Side chains at the interface of a YgiN minibinder

The target is YgiN, a putative quinol monooxygenase from Actinomycetes. The binding site combines its N-terminal loop with a helical stretch and neighboring residues toward the C-terminus.

Target sequence: MSTDDTTPDGLIPAAILASDTPVAVYGYARAKAGEEGRMLGEIQAIIRLTLKEDGCEQYVVHTTPDQPGAFAFYERWSSGAHLLAHVSQPFMQTYFAAIAGLVEGELEANWLHPLS

Starting minibinder, 83 residues: MVEFNSKTGILIIETKKGRVTLKLSMIERFIVWSAIYFLRKEYKKNGFKPSKETKVVKESLKNGKLAEYADDLFEALDEKLRR

Here is the predicted structure of the unmutated complex.
């Protein structure tokens, strides 16, 4: 084990990071009771920045009427390298720090190789 | 002393009160990974000096299970990455 790791290996699967073709992820994040609006604001701020990034093919987040603090997301990136560049952005570091106290439980993420 | 495995989420910190082992959530792993990435980048570029970015890194560690150990963690990362 090393603190010299400059890739999030195991945090994002190696096969995803190594892909020269599009990669995707979907999942869920739930806000703590009372933090729904704050979490929404953080998500909306990074959506605007993320949509400008090279290789961002889709970046969509949804709420549901039955769970007002549950945010379903889907992201599609042109390659694993584009995804890595995204999670390495300073604004994403700010985002992770901001939502760490707002999220109830664990963030769910499911990594995908798109067929289309 | 600090050891972090981003794959397992295991973070080990040597503190004055003893060794602490934490199993980090996905978000906490990204926070620690980010901190290492930015501090290492600062050392490659121009050595470690306090800046807005290093303050953001230090504050980002004050979240979740990391919060109680944030100062110890930052010091341990700083010491390890300066070398």
């Amino acid at each position: 084990m090393s603190t010299d790791d400059t890739t999030p290996d195991g945090l994002i699967p190696a096969a995803i990071l190594a892909s020269d073709t599009p990669v995707a992820v979907y999942g869920y994040a739930r806000a703590k009771a009372g933090e729904e609006g704050r979490m929404l604001g953080e998500i909306q701020a990074i959506i605007r920045l993320t949509l400008k990034e090279d290789g961002c093919e889709q970046y969509v987040v949804h709420t549901t009427p039955d769970q007002p603090g549950a945010f379903a997301f889907y992201e599609r990136w042109s390659s694993g390298a584009h995804l890595l560049a995204h999670v390495s952005q300073p604004f994403m570091q700010t985002y992770f720090a901001a939502i760490a106290g707002l999220v109830e439980g664990e963030l769910e993420a499911n990594w995908l190789h798109p067929l289309s | 002393m600090v050891e972090f495995n981003s794959k397992t989420g295991i973070l080990i910190i040597e503190t004055k009160k003893g060794r602490v082992t934490l199993k980090l959530s996905m978000i906490e792993r990204f926070i620690v990974w980010s901190a290492i990435y930015f501090l290492r980048k600062e050392y490659k570029k121009n050595g470690f000096k306090p800046s807005k970015e290093t303050k953001v890194v230090k504050e980002s560690l004050k979240n979740g299970k990391l919060a109680e150990y944030a100062d110890d963690l930052f010091e341990a990362l700083d010491e390890k990455l300066r070398r």

All structures, and all verdicts on whether binding rises, falls or holds, are computed rather than measured. Each mutant changes the binder and is compared with the reference, the best design so far. Changes carry forward only when a mutant becomes the reference.

What does K7Y do in a binder loop? Prediction: it is tolerated, and the reference stays. Lysine touches target G10; tyrosine keeps that contact and hydrogen-bonds to target D9. Binder W33, however, loses its hydrogen bond to the backbone of target T7, so gains and losses may cancel.

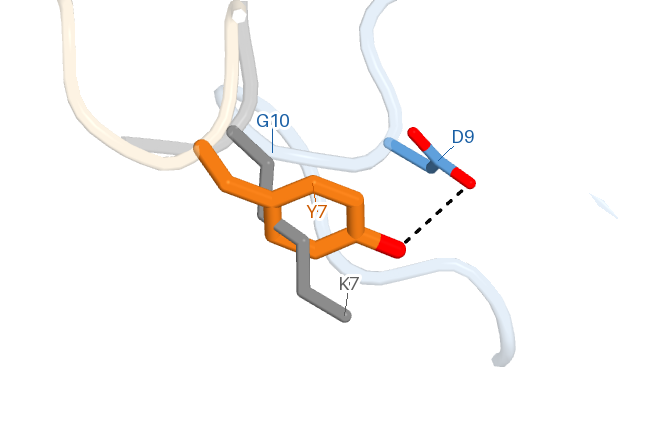
K7Y beside target D9 and G10, with the old side chain gray, the new one orange and target residues blue. These views use one predicted model apiece and draw its polar contacts as dashes; the text follows the consensus of the predictions, so the two can differ.

How does I27K/F30W fare in the binder's first helix? Prediction: it is severely damaging. In the reference, I27 nestles among target F96, I99, A100, V103 and L107, while F30 meets target L11, I12, V87 and F96. The mutant cannot be placed reliably. A buried charge or an oversized ring could be responsible, but the pair does not separate them.

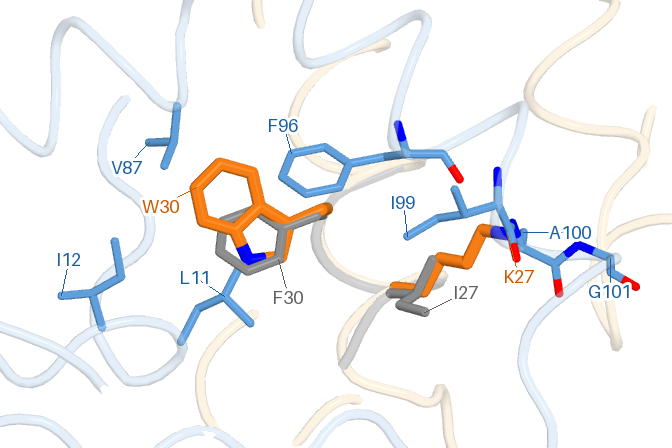
I27K/F30W laid onto the reference pose, near target L11, I12, V87, F96, I99 and A100.

What if Y37F removes a hydroxyl from the same helix? Prediction: the effect is neutral, and Y37 stays. Either ring rests against target S88, suggesting that the hydroxyl adds little.

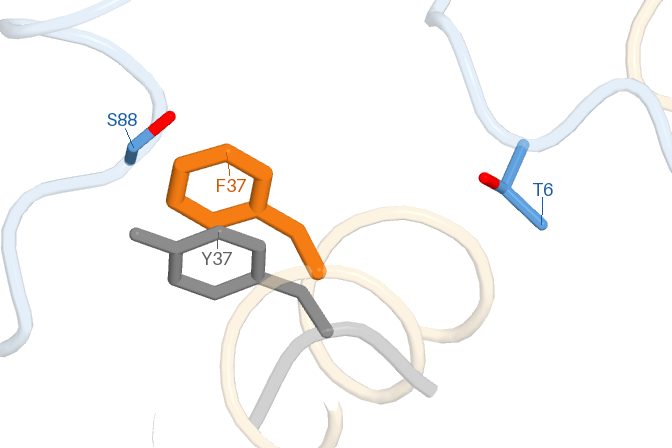
Y37F with target T6 and S88.

And if F30A removes a whole ring? Prediction: the effect is strongly negative. No dependable pose emerges. Alanine's methyl group presumably cannot fill the space where phenylalanine bridges the target's N-terminal loop and helical stretch.

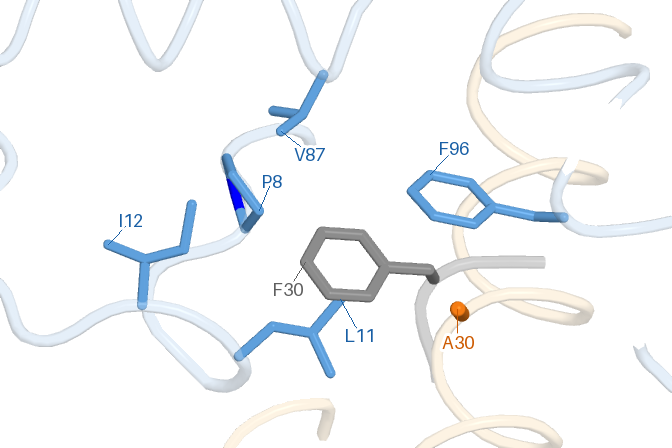
F30A among target P8, L11, I12, V87 and F96.

What comes of F38N, further along the first helix? Prediction: it is advantageous, and this mutant becomes the reference. Phenylalanine lies against target P90 and Q93, whereas asparagine hydrogen-bonds to Q93. A small amide, able to donate and accept hydrogen bonds, plausibly suits that glutamine better than a nonpolar ring does.

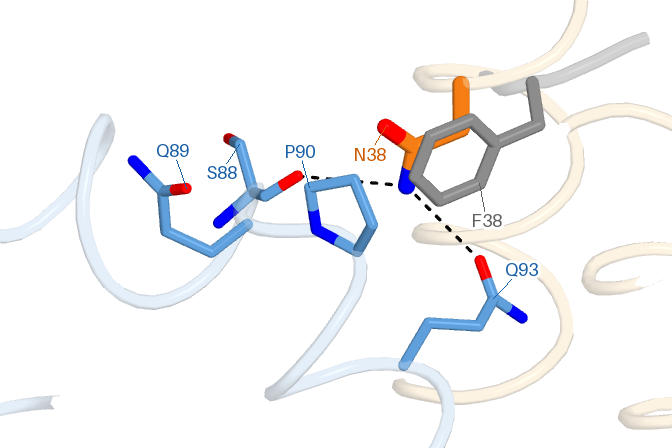
F38N beside target S88, Q89, P90 and Q93.

How about the neighboring pair R29Y/F30D? Prediction: the mutant underperforms in silico by a wide margin. R29 normally leans on target L11, beside the hydrophobic cluster around binder F30. The new arrangement is too uncertain to read. Burying aspartate there is probably costly, though the tyrosine may share the blame.

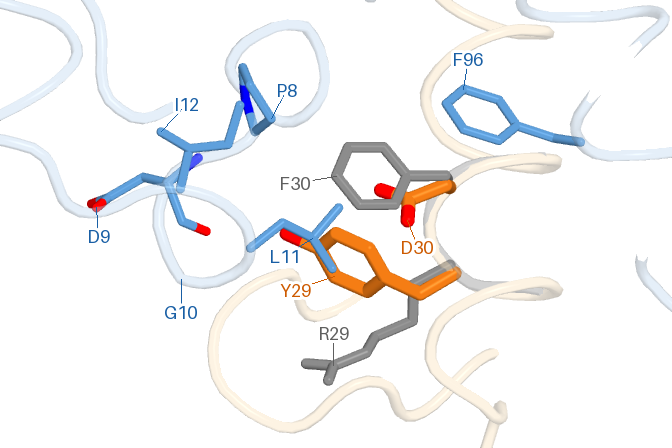
R29Y/F30D overlaid on the reference pose, with target P8 through I12 and F96.

What do two leucines, K7L/A35L, bring? Prediction: they are damaging. L7 touches target G10 as lysine does, and position 35, in the first helix, only grazes target Q93 before and after. Contacts from the binder's second helix shift, perhaps to accommodate L35, but they offer no clear explanation.

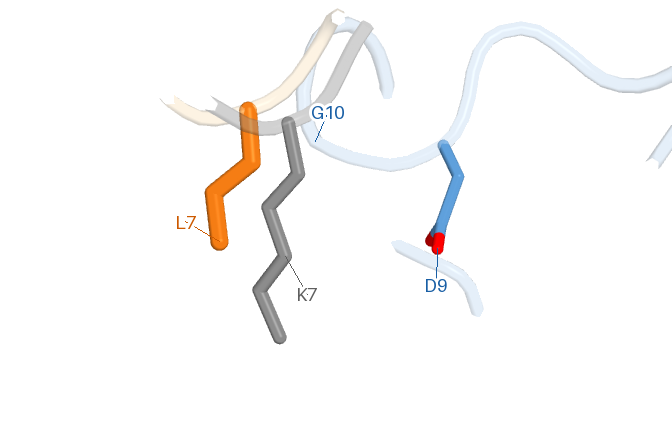
K7L next to target D9 and G10.

How does the first helix take F30L/R40Y? Prediction: the effect is negative. Leucine still reaches target L11 and F96 but misses I12. Tyrosine replaces arginine's salt bridge to target D5 with a contact to target T6. Either the thinner packing or the lost charge pair could account for the result.

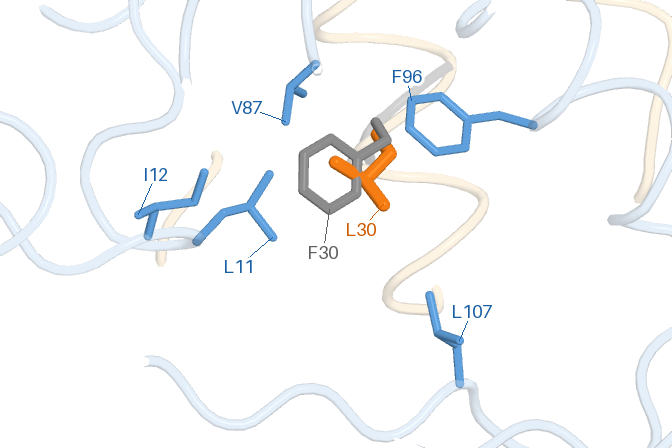
F30L among target L11, I12, V87, F96 and L107.

What happens when I27V trims away one carbon? Prediction: it is tolerated, without displacing the reference. Valine no longer reaches target V103 but retains target F96, I99, A100 and L107. A smaller branched hydrophobic residue apparently covers enough of this patch.

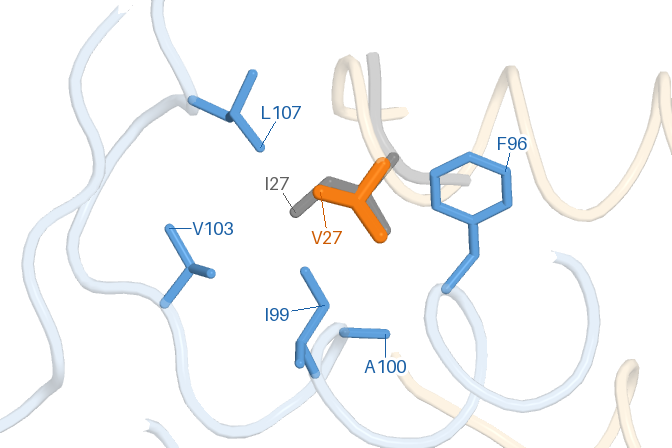
I27V with target F96, I99, A100, V103 and L107.

What about E53I, in the second helix? Prediction: the mutant outperforms in silico and becomes the reference, now carrying F38N/E53I. Glutamate has no lasting contact with the target, while isoleucine settles against target P90. Proline's ring offers a nonpolar surface, and covering it likely extends the interface.

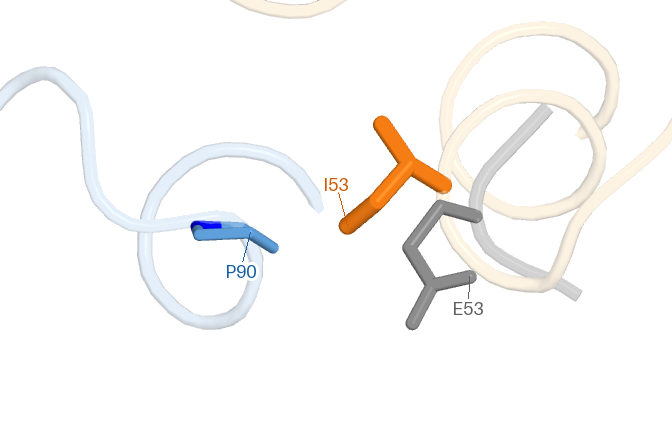
E53I beside target P90.

Back in the first helix, what does I31K do? Prediction: it is highly damaging. Isoleucine touches target F96 and A97; lysine keeps only A97. The likely cost is twofold: packing against the aromatic ring disappears, and a charge that prefers water arrives beside a hydrophobic patch.

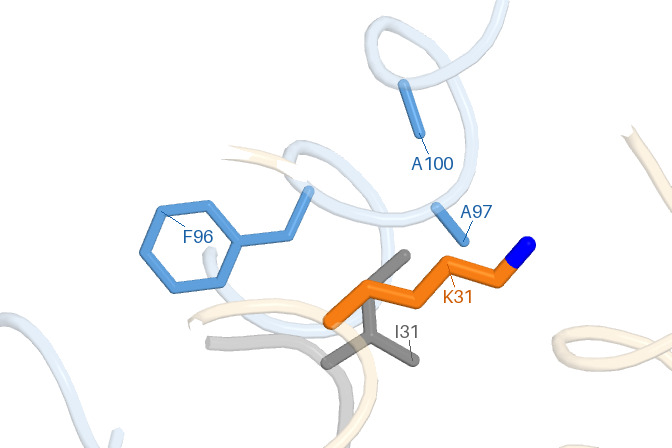
I31K near target F96, A97 and A100.

How does I27V behave with I53 in place? Prediction: the effect is again neutral, and I27 stays. Valine gives up target V103 and keeps its other partners, which supports the inference that this one contact is dispensable.

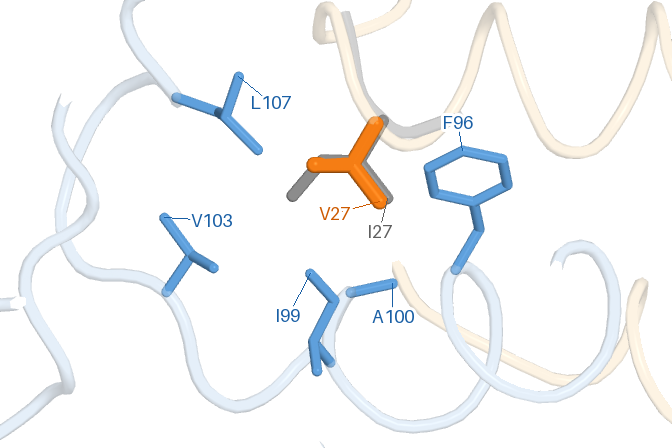
I27V facing target F96, I99, A100, V103 and L107.

What follows from W33H, exchanging one ring for another in the first helix? Prediction: the mutant underperforms in silico. Tryptophan spans target T7, P8, L84, V87 and S88. Histidine touches P8 and hydrogen-bonds to S88, but the new bond seems a poor return for the broad surface that the indole covers.

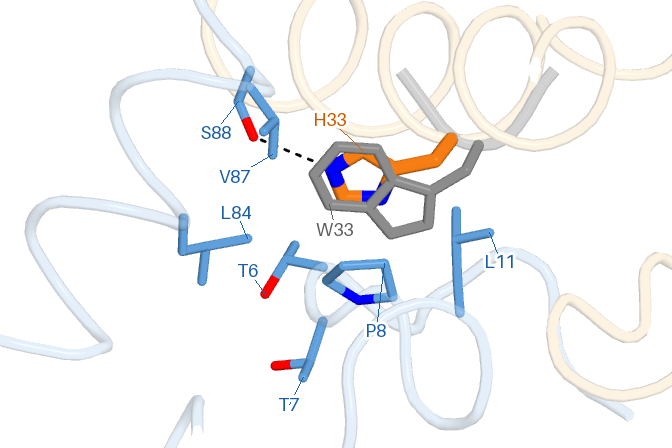
W33H among target T7, P8, L84, V87 and S88.

What of two loop changes, S6V/N63S? Prediction: the effect is positive, and both join the reference. Valine gives up serine's hydrogen bond to the backbone of target D9, keeps target L11 and adds target P8. Position 63 touches target A97 either way. Nearby, binder F30 picks up target V87, and binder S34 hydrogen-bonds to target Q93. Added nonpolar packing may help, but neither change can be credited alone.

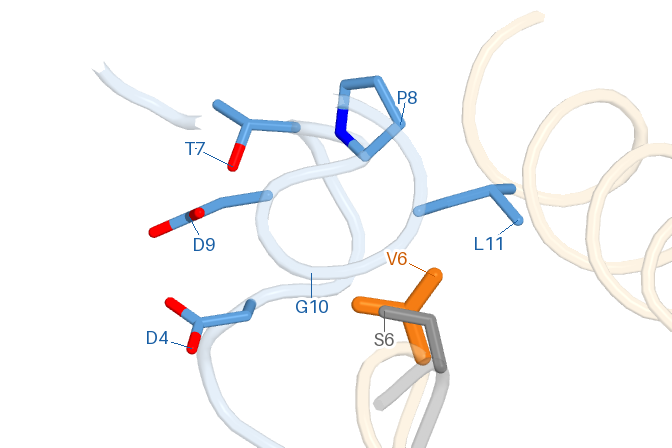
S6V beside target D4 and T7 through L11.

Where does V6K/Y37L lead? Prediction: it is damaging. Lysine leaves target P8, forms a salt bridge with target D9 and hydrogen-bonds to the backbone of target D4 and T7. Leucine keeps target S88 and adds target T6. Meanwhile, the contacts just gained by binder F30 and S34 vanish. The new polar bonds may not repay the cost of shedding water, or the missing ring at 37 may matter.

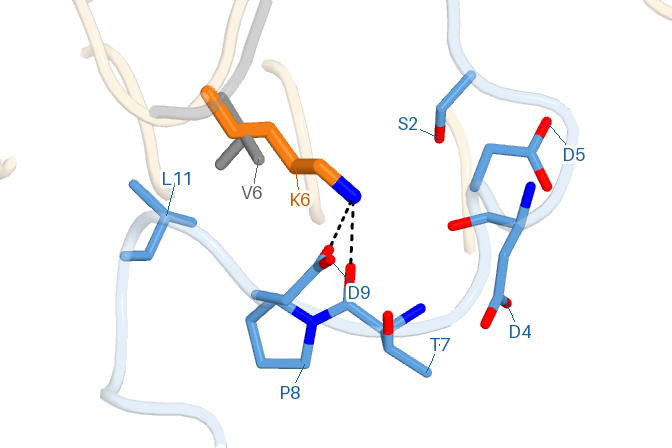
V6K with target D4, T7, P8, D9 and L11.

How does F30V/S60Y, spanning two helices, compare? Prediction: the effect is strongly negative. Valine holds target L11 and F96 but loses I12 and V87. Tyrosine touches target Q93 and A97 without serine's hydrogen bond to Q93, and binder I53 leaves target P90. An underfilled space at position 30 would fit the alanine result, although bulk at 60 may also contribute.

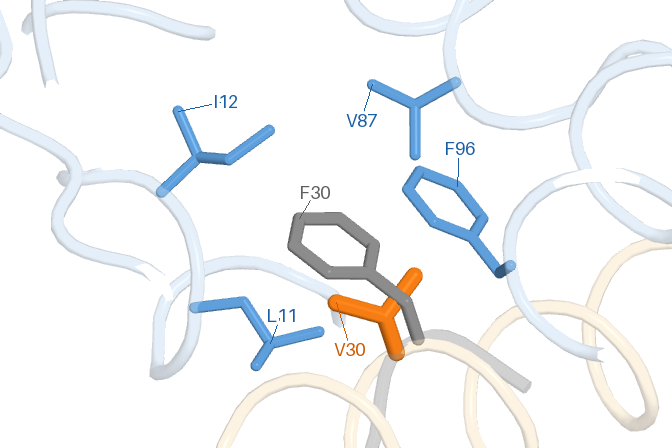
F30V among target L11, I12, V87 and F96.

The best design overall carries S6V/F38N/E53I/N63S and far outperforms the start in silico, with a confidently predicted interface.

Its sequence: MVEFNVKTGILIIETKKGRVTLKLSMIERFIVWSAIYNLRKEYKKNGFKPSKITKVVKESLKSGKLAEYADDLFEALDEKLRR

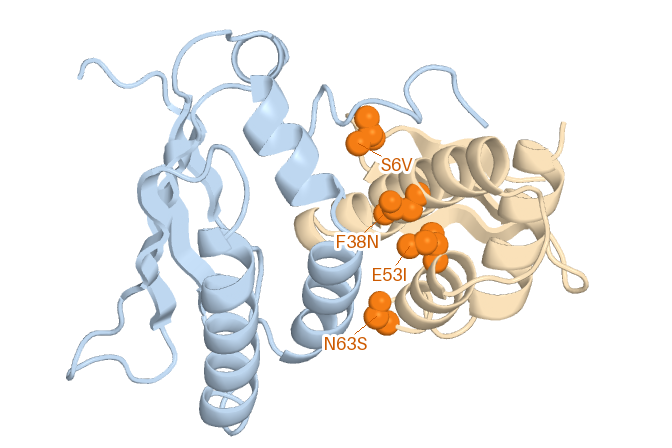
The final complex, with the target pale blue, the binder pale orange and the side chains that differ from the start as orange spheres.

What, then, does this target want from a binder? The predictions favor a hydrophobic face on the first helix. Binder position 27 takes isoleucine or valine, and I31 covers target F96. Binder F30 and W33 supply aromatic rings that link the target's N-terminal loop to its helical stretch. Every mutant that replaces F30 underperforms, although only F30A tests that position alone.

Around this core, the predictions favor tyrosine or phenylalanine at binder position 37 against target S88, asparagine at 38 to hydrogen-bond with target Q93, and isoleucine at 53 over target P90. Binder V6 and S63 are favored as a pair.

They argue against placing charge on the hydrophobic face, most directly at binder position 31, and against shrinking the rings at 30 and 33. They also caution against judging a change by its new hydrogen bonds or salt bridges without asking what packing is lost in exchange.